A nanobody against ClpB from Marinithermus hydrothermalis

The surface this nanobody covers consists of a run of strands with exposed backbone, a hydrophobic patch where those strands meet a helix, and flanking loops that carry prolines and charged residues. It belongs to the ATP-dependent chaperone ClpB, and the sequence used here may be just one domain. All structures and binding effects below are computed and would need to be confirmed by experiment.

Target sequence: MMQGMQHLDQTLYYLGRTDKEGTLDLVYLQGPEGKLAVVFTTRAGSEKVRPLIPYEVGAGLVVYAAKDWRDKEVLFRLMWDQGARQYLVDLDPEAKGKVRVYTVEEALAYIESHKRNSSCL

Starting nanobody: QVQLQESGGGLVQAGGSLRLTCALSERLKNVAALGWFRQPPGKEREFVASLFLKGDSTHYTDSVKGRFTISRDNAENTLYLQMNSLKTEDTAVYYCAALRLTLGSSGPNFTYWGQGTQVTVSS

Predicted complex (target, then binder):
Amino acid sequence: MMQGMQHLDQTLYYLGRTDKEGTLDLVYLQGPEGKLAVVFTTRAGSEKVRPLIPYEVGAGLVVYAAKDWRDKEVLFRLMWDQGARQYLVDLDPEAKGKVRVYTVEEALAYIESHKRNSSCL
Amino acid sequence: QVQLQESGGGLVQAGGSLRLTCALSERLKNVAALGWFRQPPGKEREFVASLFLKGDSTHYTDSVKGRFTISRDNAENTLYLQMNSLKTEDTAVYYCAALRLTLGSSGPNFTYWGQGTQVTVSS
Repeated sequence: MMQGMQHLDQTLYYLGRTDKEGTLDLVYLQGPEGKLAVVFTTRAGSEKVRPLIPYEVGAGLVVYAAKDWRDKEVLFRLMWDQGARQYLVDLDPEAKGKVRVYTVEEALAYIESHKRNSSCL
Repeated sequence: QVQLQESGGGLVQAGGSLRLTCALSERLKNVAALGWFRQPPGKEREFVASLFLKGDSTHYTDSVKGRFTISRDNAENTLYLQMNSLKTEDTAVYYCAALRLTLGSSGPNFTYWGQGTQVTVSS
């Protein structure tokens, strides 16, 4: 079921850095037990978390945008390949309340269904 | 240097409750959040809940939303997971974890884990 995936209908922002081989290295909320990807619906939202990243890493990070469905497919497949199975939208460590955790698999299914529809044009 | 020790697991009937505890020996450095993961039998370890240390932000996987509550005490040495309305699919080994926000390639340089605590929910 793809309910609650409307964040995918807009530009998503994310933090990372390209290595020397051109491979994109993403920022995760992670520990030895597992990791979650993080994406944002605004560029400003993505900047709220940069100060939480260790200085030796945070200063060199780039905010990327995934605008079309192909960009989003590339992003979410990369998450999967890098071992993330879940992700957060608009992580704000100072906000109160409950925030939904999403699955990468459901996001990929949503993206695939919308890619097929838009390719008819 | 820092240890996370899980306790509070056990055998419980469906519909019952358990409270998991994660004890820390001291305050963690360079940690953005504390969280719980679980590994159901024959499945990959999955995220359950997290609590950000700077604020009150909490995050839950959909399958536990409304039933589980993550919290910490005011002494800041203990993380809890209150699990209500337990279902057989909640059966898993539960692990607490310290979480950093950083590049995937950097990985966690520290191992902060115990053996986990078994939760078994019978029908």

Numbering runs sequentially along each chain, without an antibody scheme. In the starting model, the binder's CDR3 pairs with the target's backbone at Leu26, Tyr28 and Gln30. CDR2 and the neighbouring framework lie against the target's stretch from Leu91 to Val101. Every edit is to the binder and is judged against the current lead, initially the starting nanobody.

Trial 1. Leu101Phe changes a CDR3 leucine that sits among the target's Val27, Leu29, Val49, Leu52 and Ile53. Assuming the binder acquires this edit, the complex is predicted to be less stable. No reliable pose emerges, so there are no new contacts to read. The patch suits a hydrophobic residue, but a rigid ring may not fit with the surrounding binder residues as they stand.

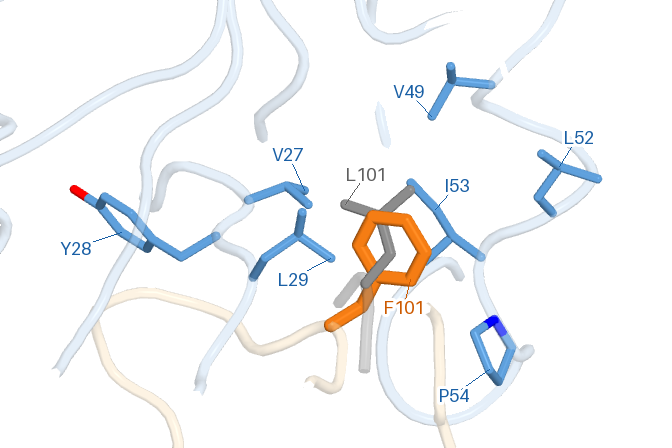
Leu101Phe near the target's Val27, Leu29, Leu52 and Ile53, with the old side chain gray, the new one orange and target residues blue. These views use one predicted model apiece and draw its polar contacts as dashes; the discussion ignores those that don't recur across predictions.

Trial 2. Ala32Phe enlarges a CDR1 residue that only grazes the target's Leu29. The edit renders the binder far less potent in the prediction, and the complex cannot be placed with confidence. Perhaps the ring lacks room, since the binder's Phe52 already lies against Leu29.

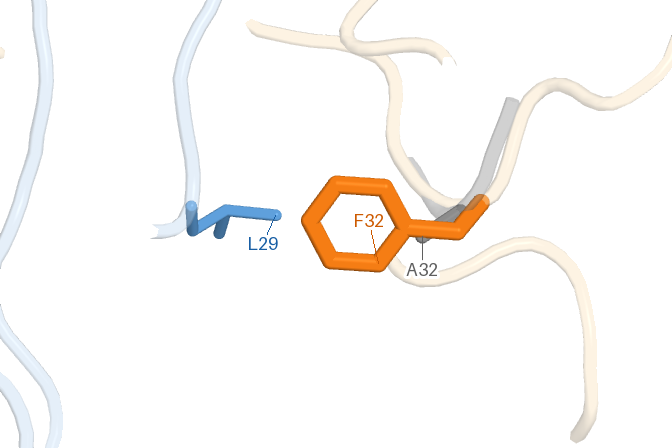
Ala32Phe beside the target's Leu29, with the variant laid onto the earlier design's pose.

Trial 3. Ala32Phe is paired with Ser57Ile in CDR2. The alanine brushes the target's Leu29, and the serine lightly touches its Asp92, Pro93, Ala95 and Gly97. For this pair, predicted binding worsens greatly, again without a dependable pose. The isoleucine does not rescue Phe32, and its own effect cannot be separated out.

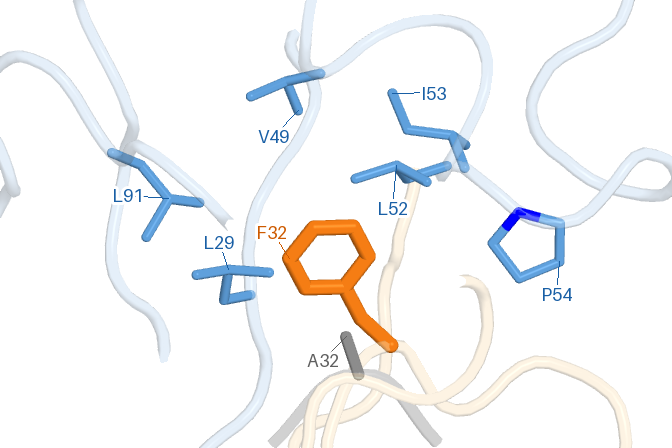
Ala32Phe with the target's Leu29, Leu52, Ile53 and Leu91.

Trial 4. Thr102Val swaps a hydroxyl for a methyl in CDR3, where the threonine's backbone pairs with the target's Tyr28 and hydrogen-bonds to its Gln30. Given this edit, the model expects sharply diminished binding and finds no convincing arrangement. The old contacts do not explain this, since valine could supply the same backbone bonds.

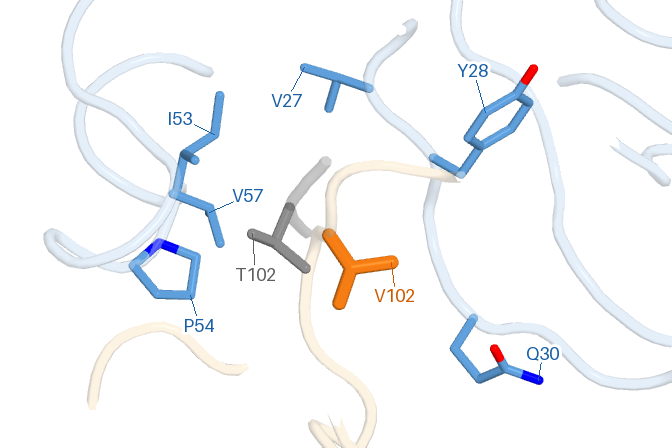
Thr102Val near the target's Val27, Tyr28 and Gln30.

Trial 5. Consider Leu28Ile in CDR1 together with Thr102Val and Thr111Asp in CDR3. Of the old residues, only Thr102 has steady contacts, to the target's Tyr28 and Gln30. Relative to the current lead, predicted affinity is lowered, and the pose is uncertain. The loss is smaller than with Thr102Val alone, but neither companion edit can be singled out as the reason.

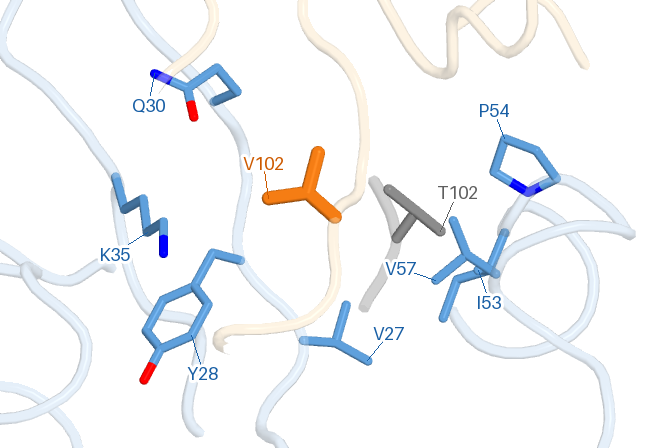
Thr102Val with the target's Tyr28, Gln30 and Lys35.

Trial 6. Phe52Val in CDR2 comes with Arg100Gly and Ser105Glu in CDR3. Phe52 rests on the target's Leu29, Leu52, Leu91 and Pro93, Arg100 pairs with the backbone of Gln30, and Ser105 hydrogen-bonds to Asp25. After these edits, the binder shows a large loss in predicted affinity and no settled pose. Each is a plausible cause: valine leaves hydrophobic surface uncovered, glycine loosens a paired strand, and glutamate puts a negative charge beside an aspartate.

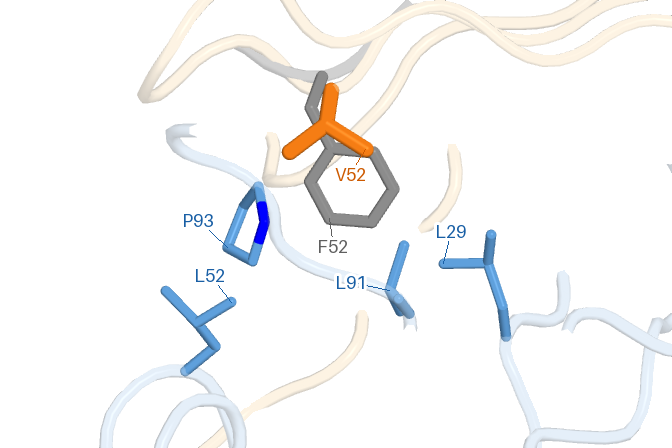
Phe52Val against the target's Leu29, Leu52, Leu91 and Pro93, with the variant laid onto the earlier design's pose.

Trial 7. Thr102Arg puts a long, charged side chain on the residue whose backbone bonds to the target's Tyr28 and Gln30. With this edit, the complex is expected to be much less stable, and no trustworthy pose is found. Losing a β-branched residue might weaken the strand, although that cannot account for valine's result in the same setting.

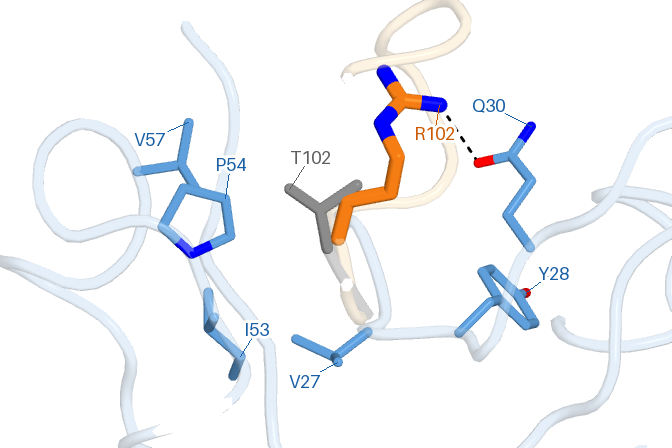
Thr102Arg near the target's Val27, Tyr28 and Gln30.

Trial 8. Val31Ile changes a CDR1 residue with no lasting target contact, and Arg100Trp changes the backbone partner of the target's Gln30. Together they render the binder more potent in the model, and this design becomes the current lead. Ile31 stays clear of the target, while Trp100 keeps the backbone pairing. The binder's Lys54 now meets the target's Leu52, and its Ala97 meets Pro32. Framework contacts with the target's Gly34 and Leu36 disappear, as does a salt bridge to its Arg85. The loops may be seating differently, but neither edit is tested alone.

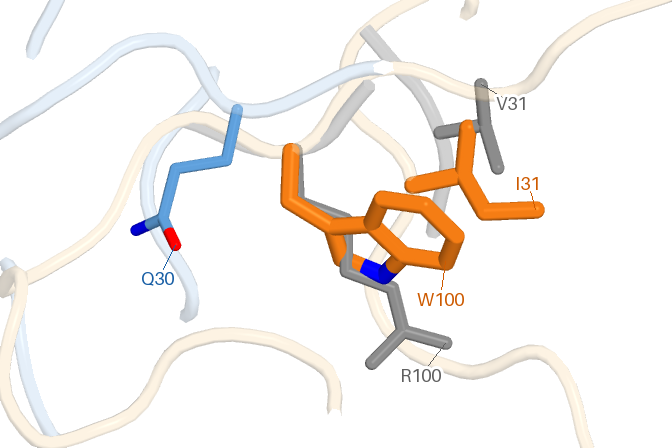
Arg100Trp and Val31Ile, with the target's Gln30.

Trial 9. Ser57Ile is tried alone on the current lead, where the serine lies against the target's Pro93 and hydrogen-bonds to its backbone. Here predicted binding worsens severely, leaving no credible pose. Isoleucine cannot make that side-chain bond, and its bulk may crowd so close a contact.

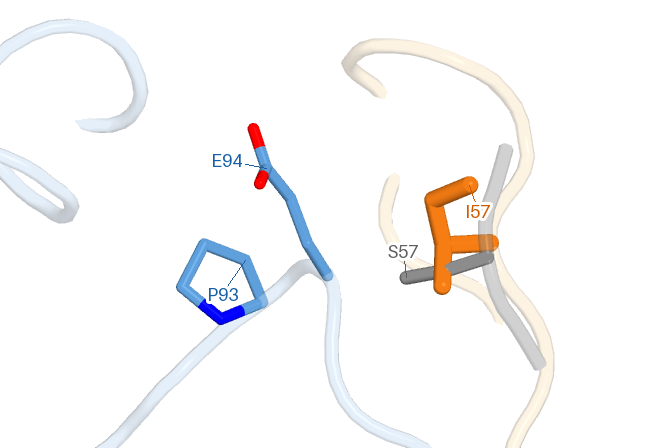
Ser57Ile near the target's Pro93 and Glu94, with the variant laid onto the earlier design's pose.

Trial 10. Ala32Phe, Phe52Ile and Leu101Phe are made together. Ala32 just reaches the target's Leu52, Phe52 covers its Leu52, Leu91 and Pro93, and Leu101 contacts its Val27, Leu29, Val38, Val49, Leu52 and Ile53. Given these edits, the model expects improved binding, and all three are carried forward. Phe32 now lies on the target's Leu29, Leu91 and Pro93, while Ile52 retains only Pro93. Phe101 keeps most of the leucine's partners and adds Leu91. The backbones of binder residues 102 and 103 lose their hydrogen bonds to the target's Gln30, against which Trp100 now packs. Both new phenylalanines were unfavorable alone in the starting design, so shrinking residue 52 plausibly makes room for them, though the edits inherited from trial 8 may also matter.

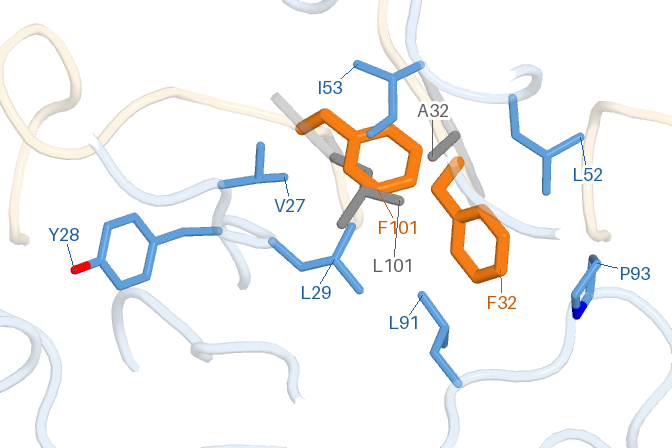
Leu101Phe and Ala32Phe among the target's Val27, Leu29, Leu52, Ile53, Leu91 and Pro93.

Trial 11. Consider Thr111Trp and Tyr112Pro at the end of CDR3. Thr111 touches the target's Glu33, while Tyr112 lies on its Gly31 and Pro32 and pairs with the Pro32 backbone. Predicted affinity is neither clearly raised nor lowered, so the current lead stands. Both new residues merely skim Pro32, and proline has no amide hydrogen to donate. The binder's Phe101 also slips off the target's Val49 and Leu52. The contacts do not explain why these losses cost so little.

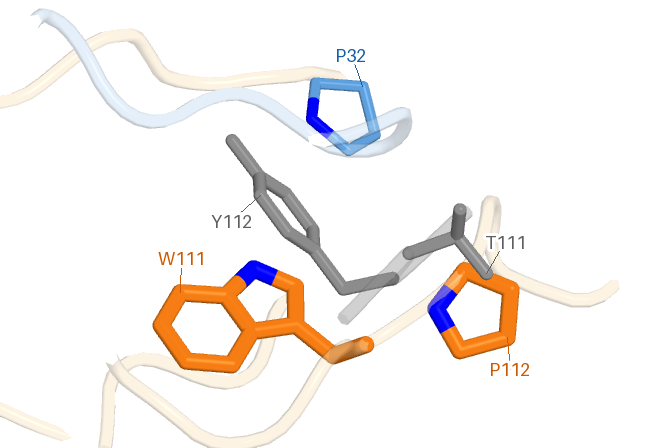
Thr111Trp and Tyr112Pro beside the target's Pro32, with the old binder laid onto the new pose.

Trial 12. Ser57Ile returns, in a lead whose serine makes no persistent contact with the target. After this edit, the binder shows a gain in predicted affinity, and the isoleucine is kept. It touches the target's Pro93 and Glu94 only lightly. Elsewhere, the binder's Asn30 reaches the target's Val57, its Lys54 bonds to the backbone of Pro51, and its Phe101 trades Val49 and Leu52 for Pro54. Unlike in trial 9, there is no serine hydrogen bond to give up, which probably lets a larger residue help reseat the loops.

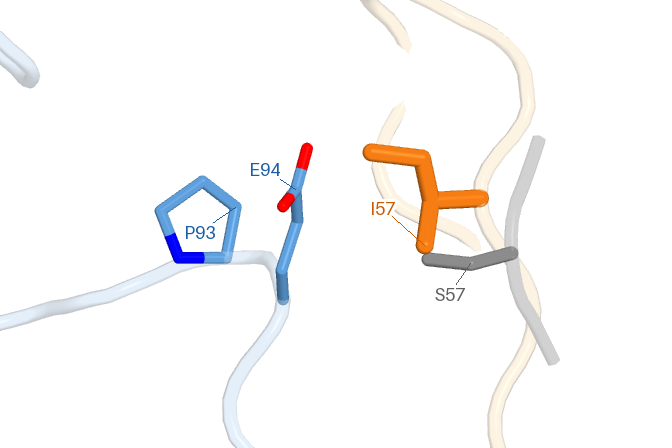
Ser57Ile next to the target's Pro93 and Glu94.

Trial 13. Asn30Trp enlarges a CDR1 residue resting on the target's Pro54 and Val57. Assuming the binder takes this edit, the modelled complex is less stable, and the asparagine stays. The tryptophan keeps Val57 but exchanges Pro54 for Glu56. The large ring seems to be pushed toward a charged neighbour that offers it little hydrophobic cover.

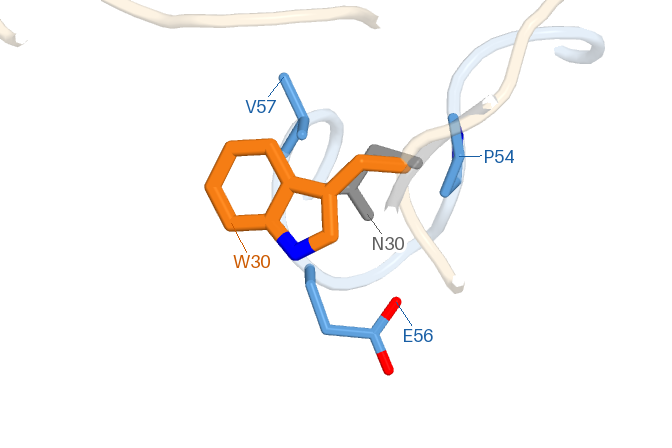
Asn30Trp with the target's Pro54, Glu56 and Val57.

Trial 14. Thr102Val is tried again, now that the threonine's only steady interaction is backbone pairing with the target's Tyr28. The edit renders the binder more potent by prediction and joins the current lead. Valine preserves the pairing and also packs against the target's Tyr28 and Gln30. The binder's Ile57 settles onto Glu94, and its His59 bonds to the backbone of Ala95. Its Lys54 loses the bond to Pro51, and its Phe101 leaves Val27 and Pro54. A methyl likely suits the tyrosine ring better than a hydroxyl does, but trial 4 suggests that this depends on the remodelled interface.

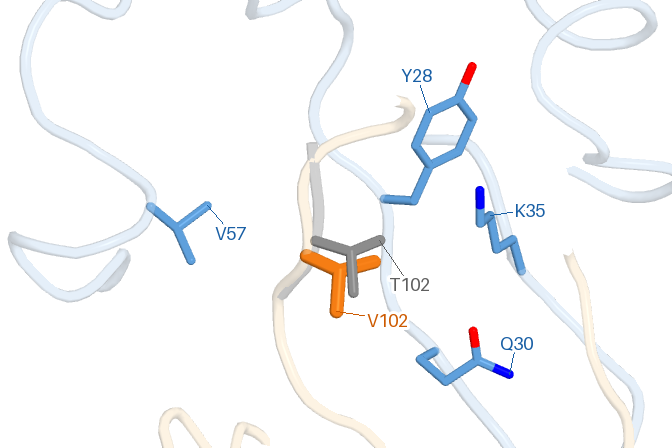
Thr102Val beside the target's Tyr28, Gln30, Lys35 and Val57.

Trial 15. Pro108Arg replaces a CDR3 proline in glancing contact with the target's Lys35. In this case predicted binding holds about level, and the edit is not adopted. The backbone of Arg108 bonds to the target's Gln30, that of Ser106 bonds to Lys35, and Phe101 regains Val27. The binder's Gly104 and Ser105, however, lose their hydrogen bonds to the target's Asp25. The gains and losses appear to cancel.

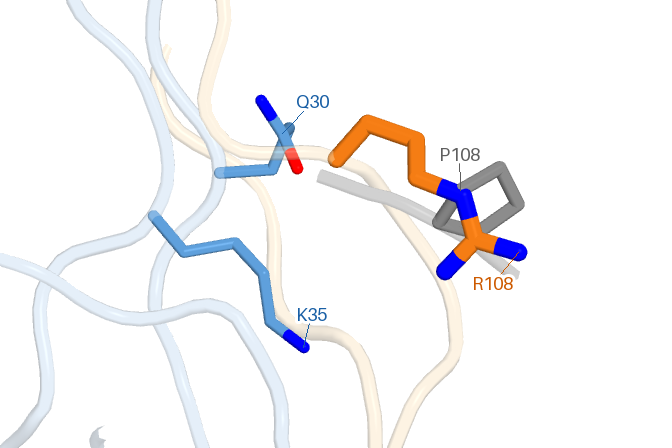
Pro108Arg near the target's Gln30 and Lys35.

The best design overall is that of trial 14, carrying Val31Ile, Ala32Phe, Phe52Ile, Ser57Ile, Arg100Trp, Leu101Phe and Thr102Val. Its modelled interface is confident, and it is predicted to bind far better than the starting nanobody.

Final nanobody: QVQLQESGGGLVQAGGSLRLTCALSERLKNIFALGWFRQPPGKEREFVASLILKGDITHYTDSVKGRFTISRDNAENTLYLQMNSLKTEDTAVYYCAALWFVLGSSGPNFTYWGQGTQVTVSS

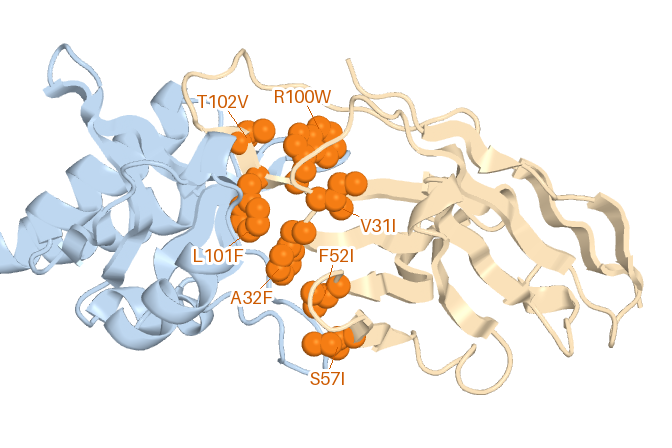
The whole final complex, with the target pale blue, the binder pale orange and the side chains that differ from the start as orange spheres.

For this target, the predictions favor a CDR3 that runs along the exposed strand, with binder residues 100, 102 and 104 pairing with the target's Gln30, Tyr28 and Leu26. In the best design, Trp100 and the compact, β-branched Val102 add side-chain packing, Leu103 covers the target's Val27 and Val57, and Ser105 offers a small polar partner to Asp25. The binder's Tyr112 and Trp113 cover the loop around the target's Pro32, although the tyrosine seems replaceable.

The hydrophobic surface formed by the target's Leu29, Ile53, Leu91 and Pro93 is best served by aromatic rings at binder positions 32 and 101, accompanied by the smaller isoleucine at 52. Isoleucine at 57 and valine at 102 are favored only once that arrangement is in place, so an edit rejected early is worth testing again after its neighbours change.

The predictions argue against adding either ring while the binder's Phe52 remains, removing Ser57 while it bonds to the target's backbone, and placing tryptophan at binder position 30. Arginine at 102 is also disfavored, at least in the starting design. Glycine at 100 and glutamate at 105 deserve caution, though they were tested only as part of a group.